Researcher: The target is the tail terminator from Roseovarius, possibly a single domain of it: MSAPVLSLAPIVARIEAAALYRSVGGAADMRRAAQSGAMGSPLAFVMPGAEATRPSGMVGGTQHSSVTARFIVVTLAEDIRHDAGLRAVSQLEEVRAGLLSALAGWGPDYADGPVSHLSGQLVTGPLPGGLLGWQDEFSLRFRRRLTTGG

The starting minibinder is: SELIEKIEKEEKKIRKKLIKQKKKLEKKLKKAEKKDDSEENKEKIEELKEDIAMIDFFLEELDKDGDDSPDYKKFLLVFISVYLNRRFNIPN

Predicted complex (target, then binder):
Amino acid sequence: MSAPVLSLAPIVARIEAAALYRSVGGAADMRRAAQSGAMGSPLAFVMPGAEATRPSGMVGGTQHSSVTARFIVVTLAEDIRHDAGLRAVSQLEEVRAGLLSALAGWGPDYADGPVSHLSGQLVTGPLPGGLLGWQDEFSLRFRRRLTTGG
Amino acid sequence: SELIEKIEKEEKKIRKKLIKQKKKLEKKLKKAEKKDDSEENKEKIEELKEDIAMIDFFLEELDKDGDDSPDYKKFLLVFISVYLNRRFNIPN
């Protein structure tokens, strides 16, 4: 349950619309996806990252702030190679290129402009055999308006 | 057997990190609850409560018995590890 203005739902919906992944979800969806057989590759999991707030002052009893929030997309994909005279491109590379393209120039309606890609790196740790993981970190900005009590 | 032992070792490590971070957040929450009633402070309290709830969700997922495939457990541990790293800057 997230109370912050950062909402992951429109981001998940945007990624789903790109039809790149067998399943896109958050932490709460992981067990359901595994139980329903949707836990195949490629998978995306979206989670919140760090948040930074820069206050911009008071206007008529309302505090205005600029928020820079980060979110992470974890891609899990097969690293499969085919030997029948074809060289398969890693599923991970293809899906990630699609992810970056799907989010390029786009931001959820509440954001002040499009999301920015900050970094990507391999996911370290034990994964099921034949899978690679990649994490991509993005940022977005939005305005936060807080009305003082009174 | 060796794979199962590896998963259990990683689970134990991740569980310790979750518990440690939860305690840290609970201390921050207790401290914030003693401060003023500003809207900024109320937002901080709610954020802390939500972070604690997410950690509790992960701890509950780790505690669920018996019917999980080893593949699900591996995905879960990886997800928690990335979450702790990116949300709280906790090393893998």

Modeller: Every structure and binding effect discussed here is a computational prediction, not a measurement.

Researcher: What happens with arginine in place of the binder's Glu61 and proline in place of Asp68?

Modeller: Predicted binding is far weaker. Glu61 in helix 2 and Asp68 in the following loop both form salt bridges with the target's Arg31, and the variant has no reliable docked position. Losing both acids and adding a positive charge probably disfavors that site, though proline may also distort the loop.

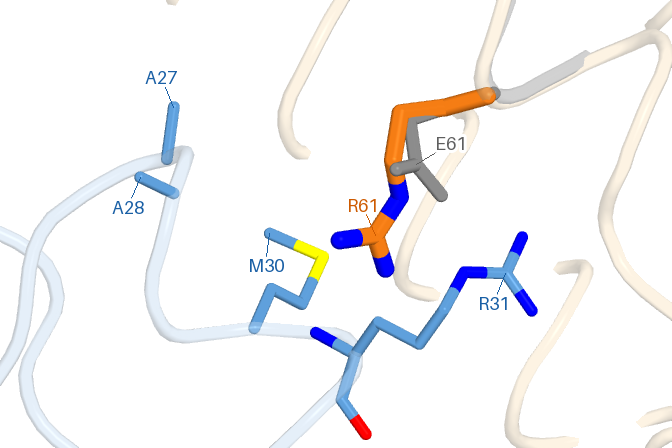
Arginine in place of Glu61, overlaid on the earlier pose near target Ala27, Ala28, Met30 and Arg31, with the old side chain gray, the new one orange and target residues blue. Throughout, dashed lines are the polar contacts of just the one model drawn; a bond that most other predictions lack is treated as absent in the text.

Researcher: And serine in place of Glu10?

Modeller: That edit is predicted to be neutral. Neither side chain keeps a steady hold on the target from this spot in helix 1. The starting design remains the current lead.

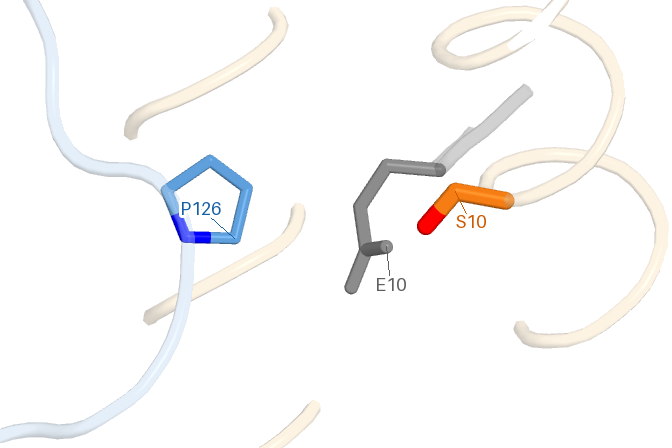
Serine in place of Glu10, with target Pro126.

Researcher: What about phenylalanine in place of Val78, in helix 3?

Modeller: Predicted binding is about the same. Valine touches the target's Leu127, and the larger ring also reaches Val74 and Val123. However, binder Arg86 loses its hydrogen bond to target Gln135, which may offset the added hydrophobic contact. The edit is not kept.

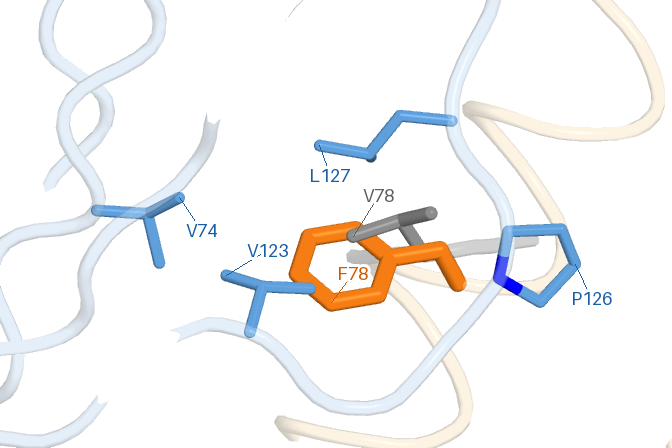
Phenylalanine in place of Val78, with target Val74, Val123, Pro126 and Leu127.

Researcher: How does isoleucine in place of Phe58 fare?

Modeller: It is expected to reduce affinity. From helix 2, Phe58 rests against the target's Ala27, whereas the isoleucine variant cannot be placed with confidence. Both residues are hydrophobic, so the ring's size or flat shape may be what matters.

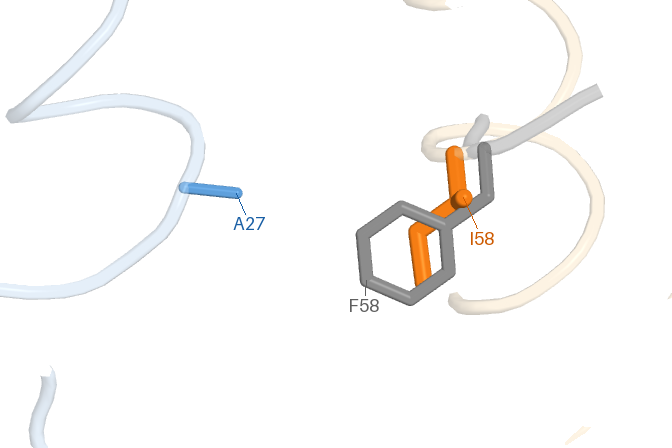
Isoleucine in place of Phe58, with target Ala27.

Researcher: Suppose methionine goes in place of both Lys28 and Leu76.

Modeller: The variant comes out behind in the prediction. Lys28 in helix 1 has no lasting target contact, while Leu76 in helix 3 lies against the target's Met30. With both changed, the docking is uncertain. A more flexible side chain may fit Met30 less snugly, but the two edits cannot be separated.

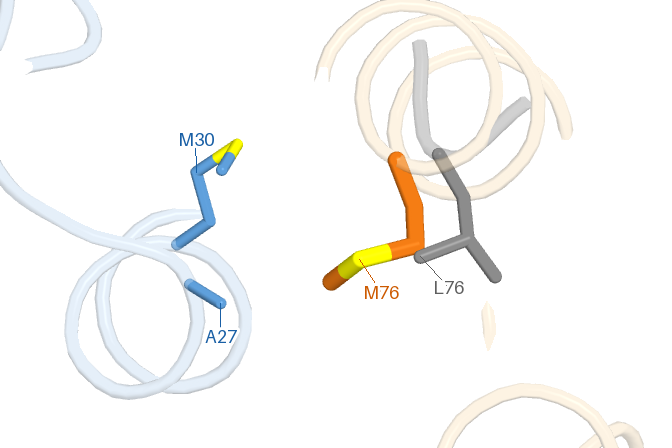
Methionine in place of Leu76, with target Ala27 and Met30.

Researcher: What of glutamine in place of Ile14, with isoleucine in place of Val82?

Modeller: Predicted binding is stronger, and this variant becomes the current lead. Position 14 in helix 1 makes no steady target contact either way. In helix 3, Val82 touches only the target's Met47, while isoleucine also reaches Val74 and Val123. One extra carbon plausibly fills that hydrophobic patch better, although Gln14 could contribute indirectly.

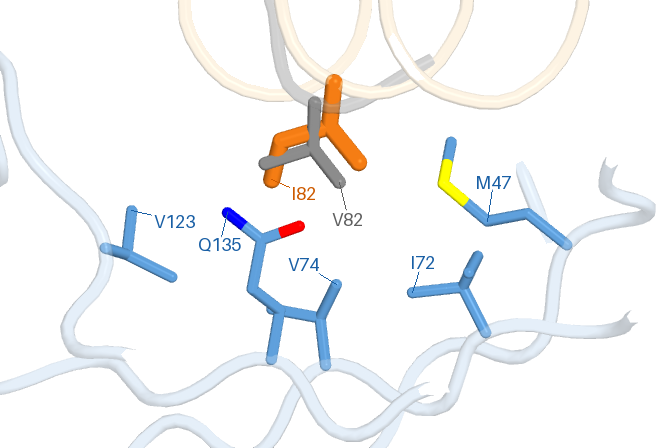
Isoleucine in place of Val82, with target Met47, Ile72, Val74, Val123 and Gln135.

Researcher: What does lysine in place of Ser69 do?

Modeller: It is predicted to be strongly deleterious. Ser69, in the loop before helix 3, has no stable target contact, yet the variant loses any dependable binding pose. The contacts don't explain this. Serine might help shape the loop, or lysine might add unwelcome charge near the acids that hold target Arg31.

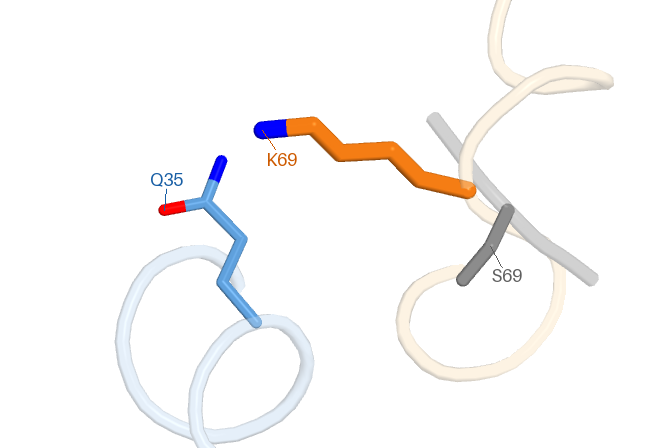
Lysine in place of Ser69, overlaid on the earlier pose near target Gln35.

Researcher: And isoleucine in place of Glu43, in helix 2?

Modeller: This edit is expected to enhance affinity, and it joins the current lead. Glu43 touches the target's Pro4 and forms a salt bridge with Arg144. Isoleucine gives up the bridge but nestles against Pro4, Arg144 and Leu146. Nonpolar contact with these residues, presumably including the arginine's carbon chain, seems worth more here than the charge pair.

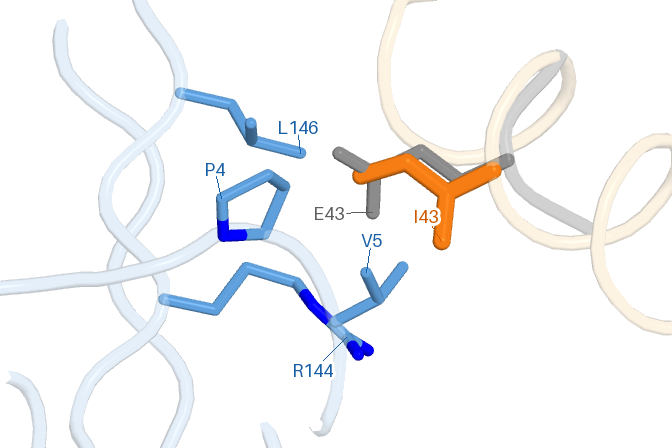
Isoleucine in place of Glu43, with target Pro4, Val5, Arg144 and Leu146.

Researcher: How about glutamine in place of Phe57 and phenylalanine in place of Tyr83?

Modeller: Together they make predicted binding weaker. Phe57 in helix 2 covers the target's Ala27, Ala28 and Met30, and glutamine holds none of them. In helix 3, Tyr83 grazes target Met47, and phenylalanine grazes Met47 and Pro48. Uncovering the nonpolar patch at Ala27 is the likelier cost, though neither edit appears alone.

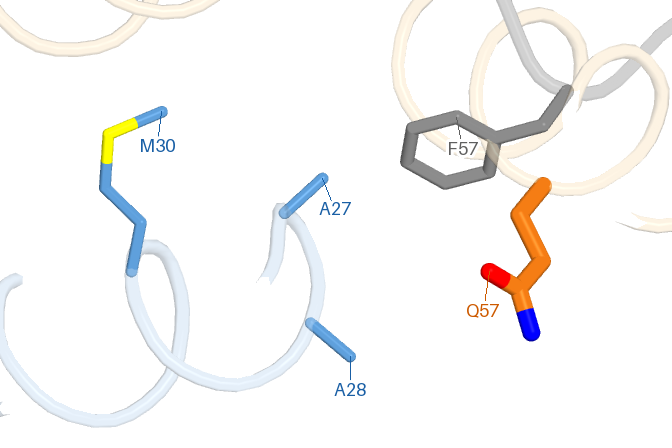
Glutamine in place of Phe57, with target Ala27, Ala28 and Met30.

Researcher: What if alanine goes in place of both Glu61 and Val78?

Modeller: That variant comes out far behind in the prediction. Ala61 cannot form the salt bridge with target Arg31. Val78 lies along the target loop at Gly125, Pro126 and Leu127, whereas Ala78 meets only Pro128. The whole binder shifts, and its Glu47 loses contact with target Val5 and Arg144. Trimming two anchors at once probably lets it slide.

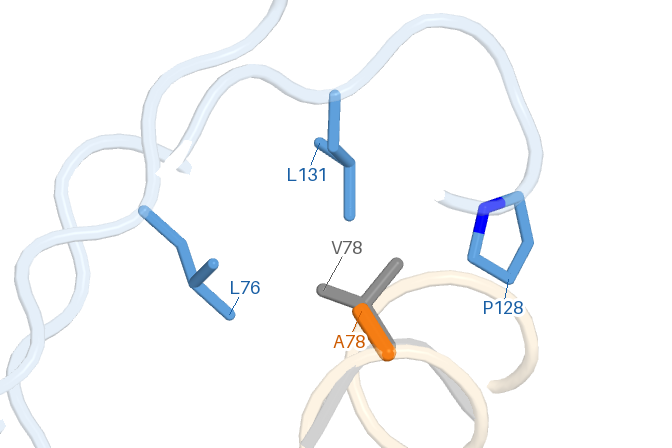
Alanine in place of Val78, with the old binder overlaid on the new pose, near target Leu76, Pro128 and Leu131.

Researcher: And aspartate in place of both Glu39 and Glu40?

Modeller: The pair is predicted to be deleterious. Both helix 2 glutamates touch the target's Leu146. So do the aspartates, and Asp39 adds Thr147, so the contacts offer no clear reason. Aspartate favors helices less than glutamate does, which could unsettle this end of the helix.

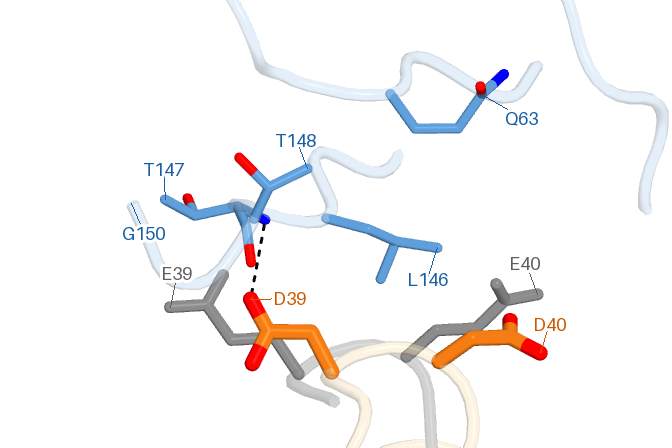
Aspartate in place of Glu39 and Glu40, with target Gln63, Leu146, Thr147, Thr148 and Gly150.

Researcher: What comes of asparagine in place of Glu40 and tryptophan in place of Asp68?

Modeller: Affinity is expected to fall. Asn40 still touches target Leu146, but Trp68 loses the salt bridge to Arg31 and finds no steady partner. That missing charge pair is a plausible cause, although asparagine, like aspartate, is also a poorer helix former.

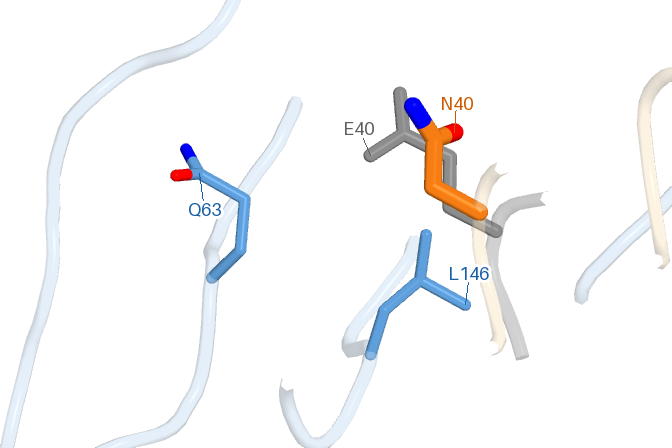
Asparagine in place of Glu40, with target Gln63 and Leu146.

Researcher: What about leucine in place of Lys74 and threonine in place of Phe75, both in helix 3?

Modeller: This variant comes out ahead in the prediction and becomes the current lead. Lys74 touches the target's Pro126 and Pro128, while leucine keeps only Pro128. Phe75 meets target Met30, Ala33, Phe45, Leu76 and Pro128, while the smaller threonine meets Met39 and Leu127.

Helix 2 also resettles. Binder Met54 trades target Ala27 for Phe45, Ile43 trades Pro4 for Ala3, and Glu46 gains Val5. Removing a bulky ring may let the helices seat better, and leucine may suit the nonpolar proline, but neither edit can be credited alone.

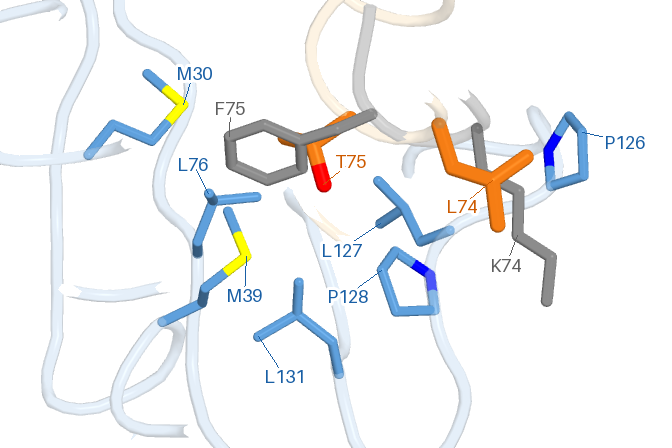
Leucine in place of Lys74 and threonine in place of Phe75, with target Met30, Met39, Leu76, Pro126, Leu127, Pro128 and Leu131.

Researcher: How does lysine in place of Ser69 fare alongside valine in place of Phe79?

Modeller: Predicted binding is much weaker. Ser69 now brushes target Ala34, and lysine loses that touch. Phe79 in helix 3 spans the target's Met30, Phe45, Val74 and Leu76, while valine reaches only Phe45, probably leaving a hydrophobic gap. Still, Lys69 alone is strongly deleterious in the earlier prediction, so valine's share is unclear.

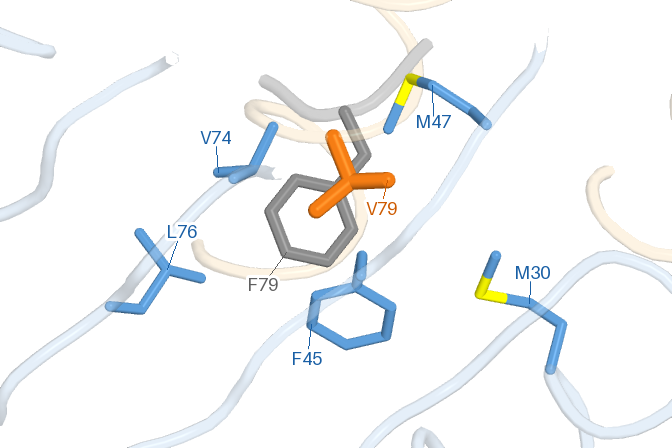
Valine in place of Phe79, with target Met30, Phe45, Met47, Val74 and Leu76.

Researcher: And alanine in place of Asp71?

Modeller: It is expected to reduce affinity sharply. Either residue touches the target's Pro128. Elsewhere, binder Met54 loses target Pro48, Val78 loses Gly125, and Ile82 gains Val74. These small changes hardly account for so large a drop. Aspartate near the start of a helix often stabilizes it, which may be its role in helix 3.

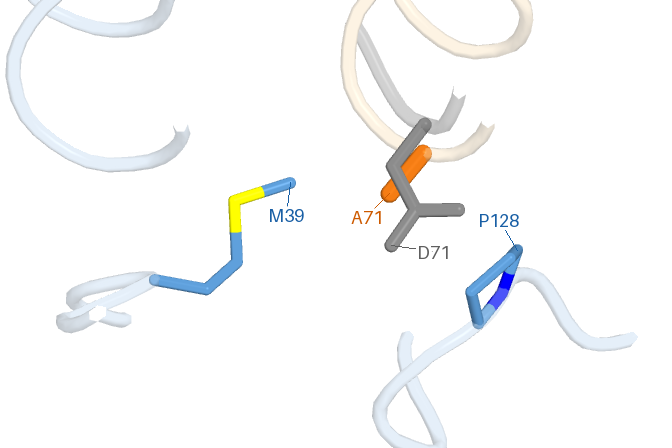
Alanine in place of Asp71, with target Met39 and Pro128.

Researcher: What happens with serine in place of Lys64 and leucine in place of Ile82?

Modeller: The combination is predicted to be highly deleterious. In the loop, Lys64 lies against target Arg31 despite their like charges, and serine makes a hydrogen bond to it instead. Ile82 touches target Met47, Val123 and Gln135, but leucine misses Val123. Valine also lacks that contact in the weaker earlier design, suggesting that isoleucine's shape matters, though Ser64 may share the blame.

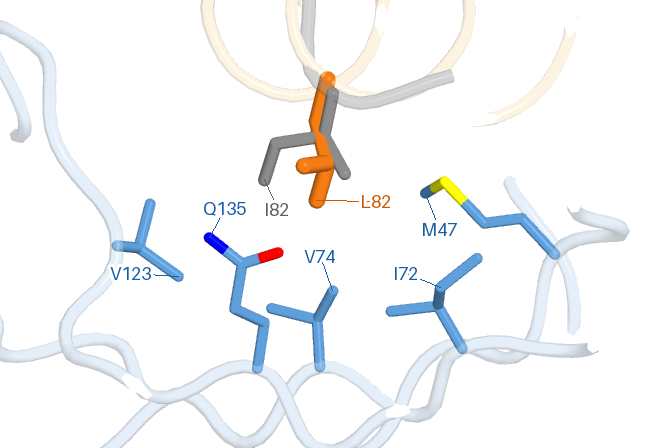
Leucine in place of Ile82, with target Met47, Ile72, Val74, Val123 and Gln135.

Researcher: What about isoleucine in place of Ser81?

Modeller: It comes out behind in the prediction. Neither residue engages the target steadily from this position in helix 3, so the contacts leave the loss unexplained. The added bulk might disturb the binder's own packing.

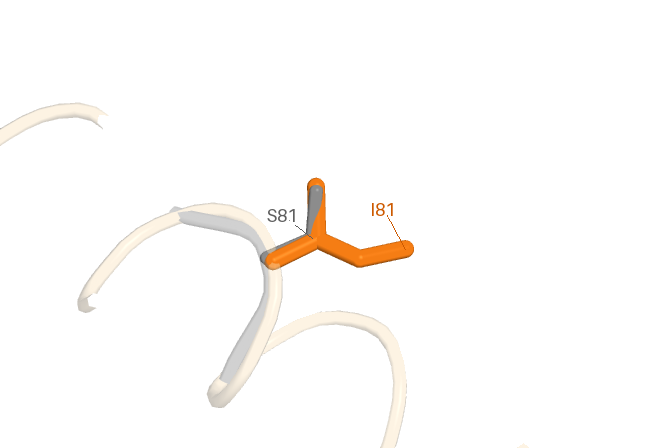
Isoleucine in place of Ser81, with no target residue near enough to show.

Researcher: And glutamate in place of both Ala53 and Met54, in helix 2?

Modeller: Predicted binding is weaker. Position 53 has no steady target contact before or after. Met54 sits against the target's Phe45, Met47 and Pro48, and glutamate loses all three. A charged group likely suits this nonpolar surface poorly, though Glu53 may also play a part.

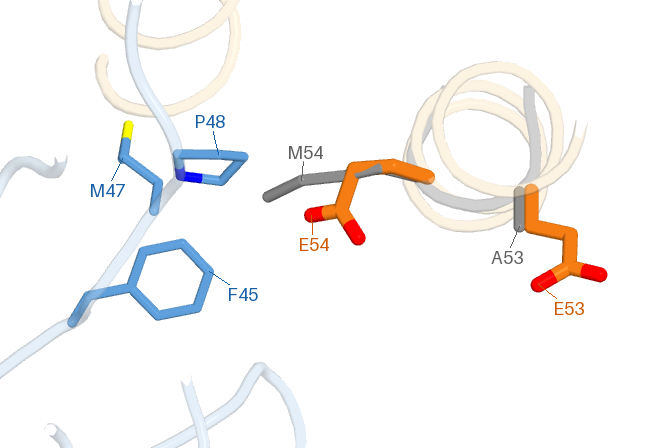
Glutamate in place of Ala53 and Met54, with target Phe45, Met47 and Pro48.

Researcher: Which design is best overall?

Modeller: It is the current lead, carrying Gln14, Ile43, Leu74, Thr75 and Ile82. Its predicted binding is far stronger than the starting design's, and its interface is modelled with confidence.

Its sequence is: SELIEKIEKEEKKQRKKLIKQKKKLEKKLKKAEKKDDSEENKIKIEELKEDIAMIDFFLEELDKDGDDSPDYKLTLLVFISIYLNRRFNIPN

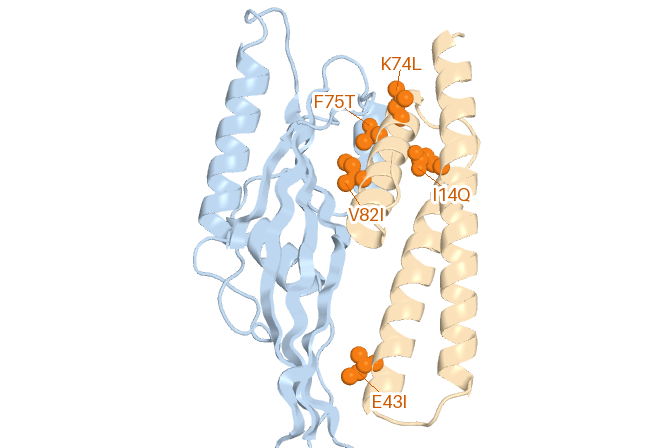
The final complex, with the target pale blue, the binder pale orange and side chains that differ from the start as orange spheres.

Researcher: So what does this target want from a binder?

Modeller: The predictions favor a hydrophobic center on helices 2 and 3. Binder Met54, Phe58, Phe79 and Ile82 cover the target surface around Phe45 and Met47, Phe57 covers Ala27, and Val78 follows the loop to Leu127. Fit seems to count more than bulk, since phenylalanine at 78 brings no gain and Leu74 with Thr75 is preferred to lysine with phenylalanine.

At the edges, they favor acids at binder positions 61 and 68 facing target Arg31, and isoleucine at 43 beside Arg144. Binder Glu47 and Arg86 keep salt bridges with target Arg144 and Glu137, though no variant tests them.

The changes to avoid, several seen only in pairs, are removing the acids at 61 and 68, making 54 or 57 polar, shrinking 58, 78 or 79, shortening the glutamates at 39 and 40, and putting leucine at 82. The predictions also favor keeping Ser69, Asp71 and Ser81, which matter more than their sparse target contacts suggest.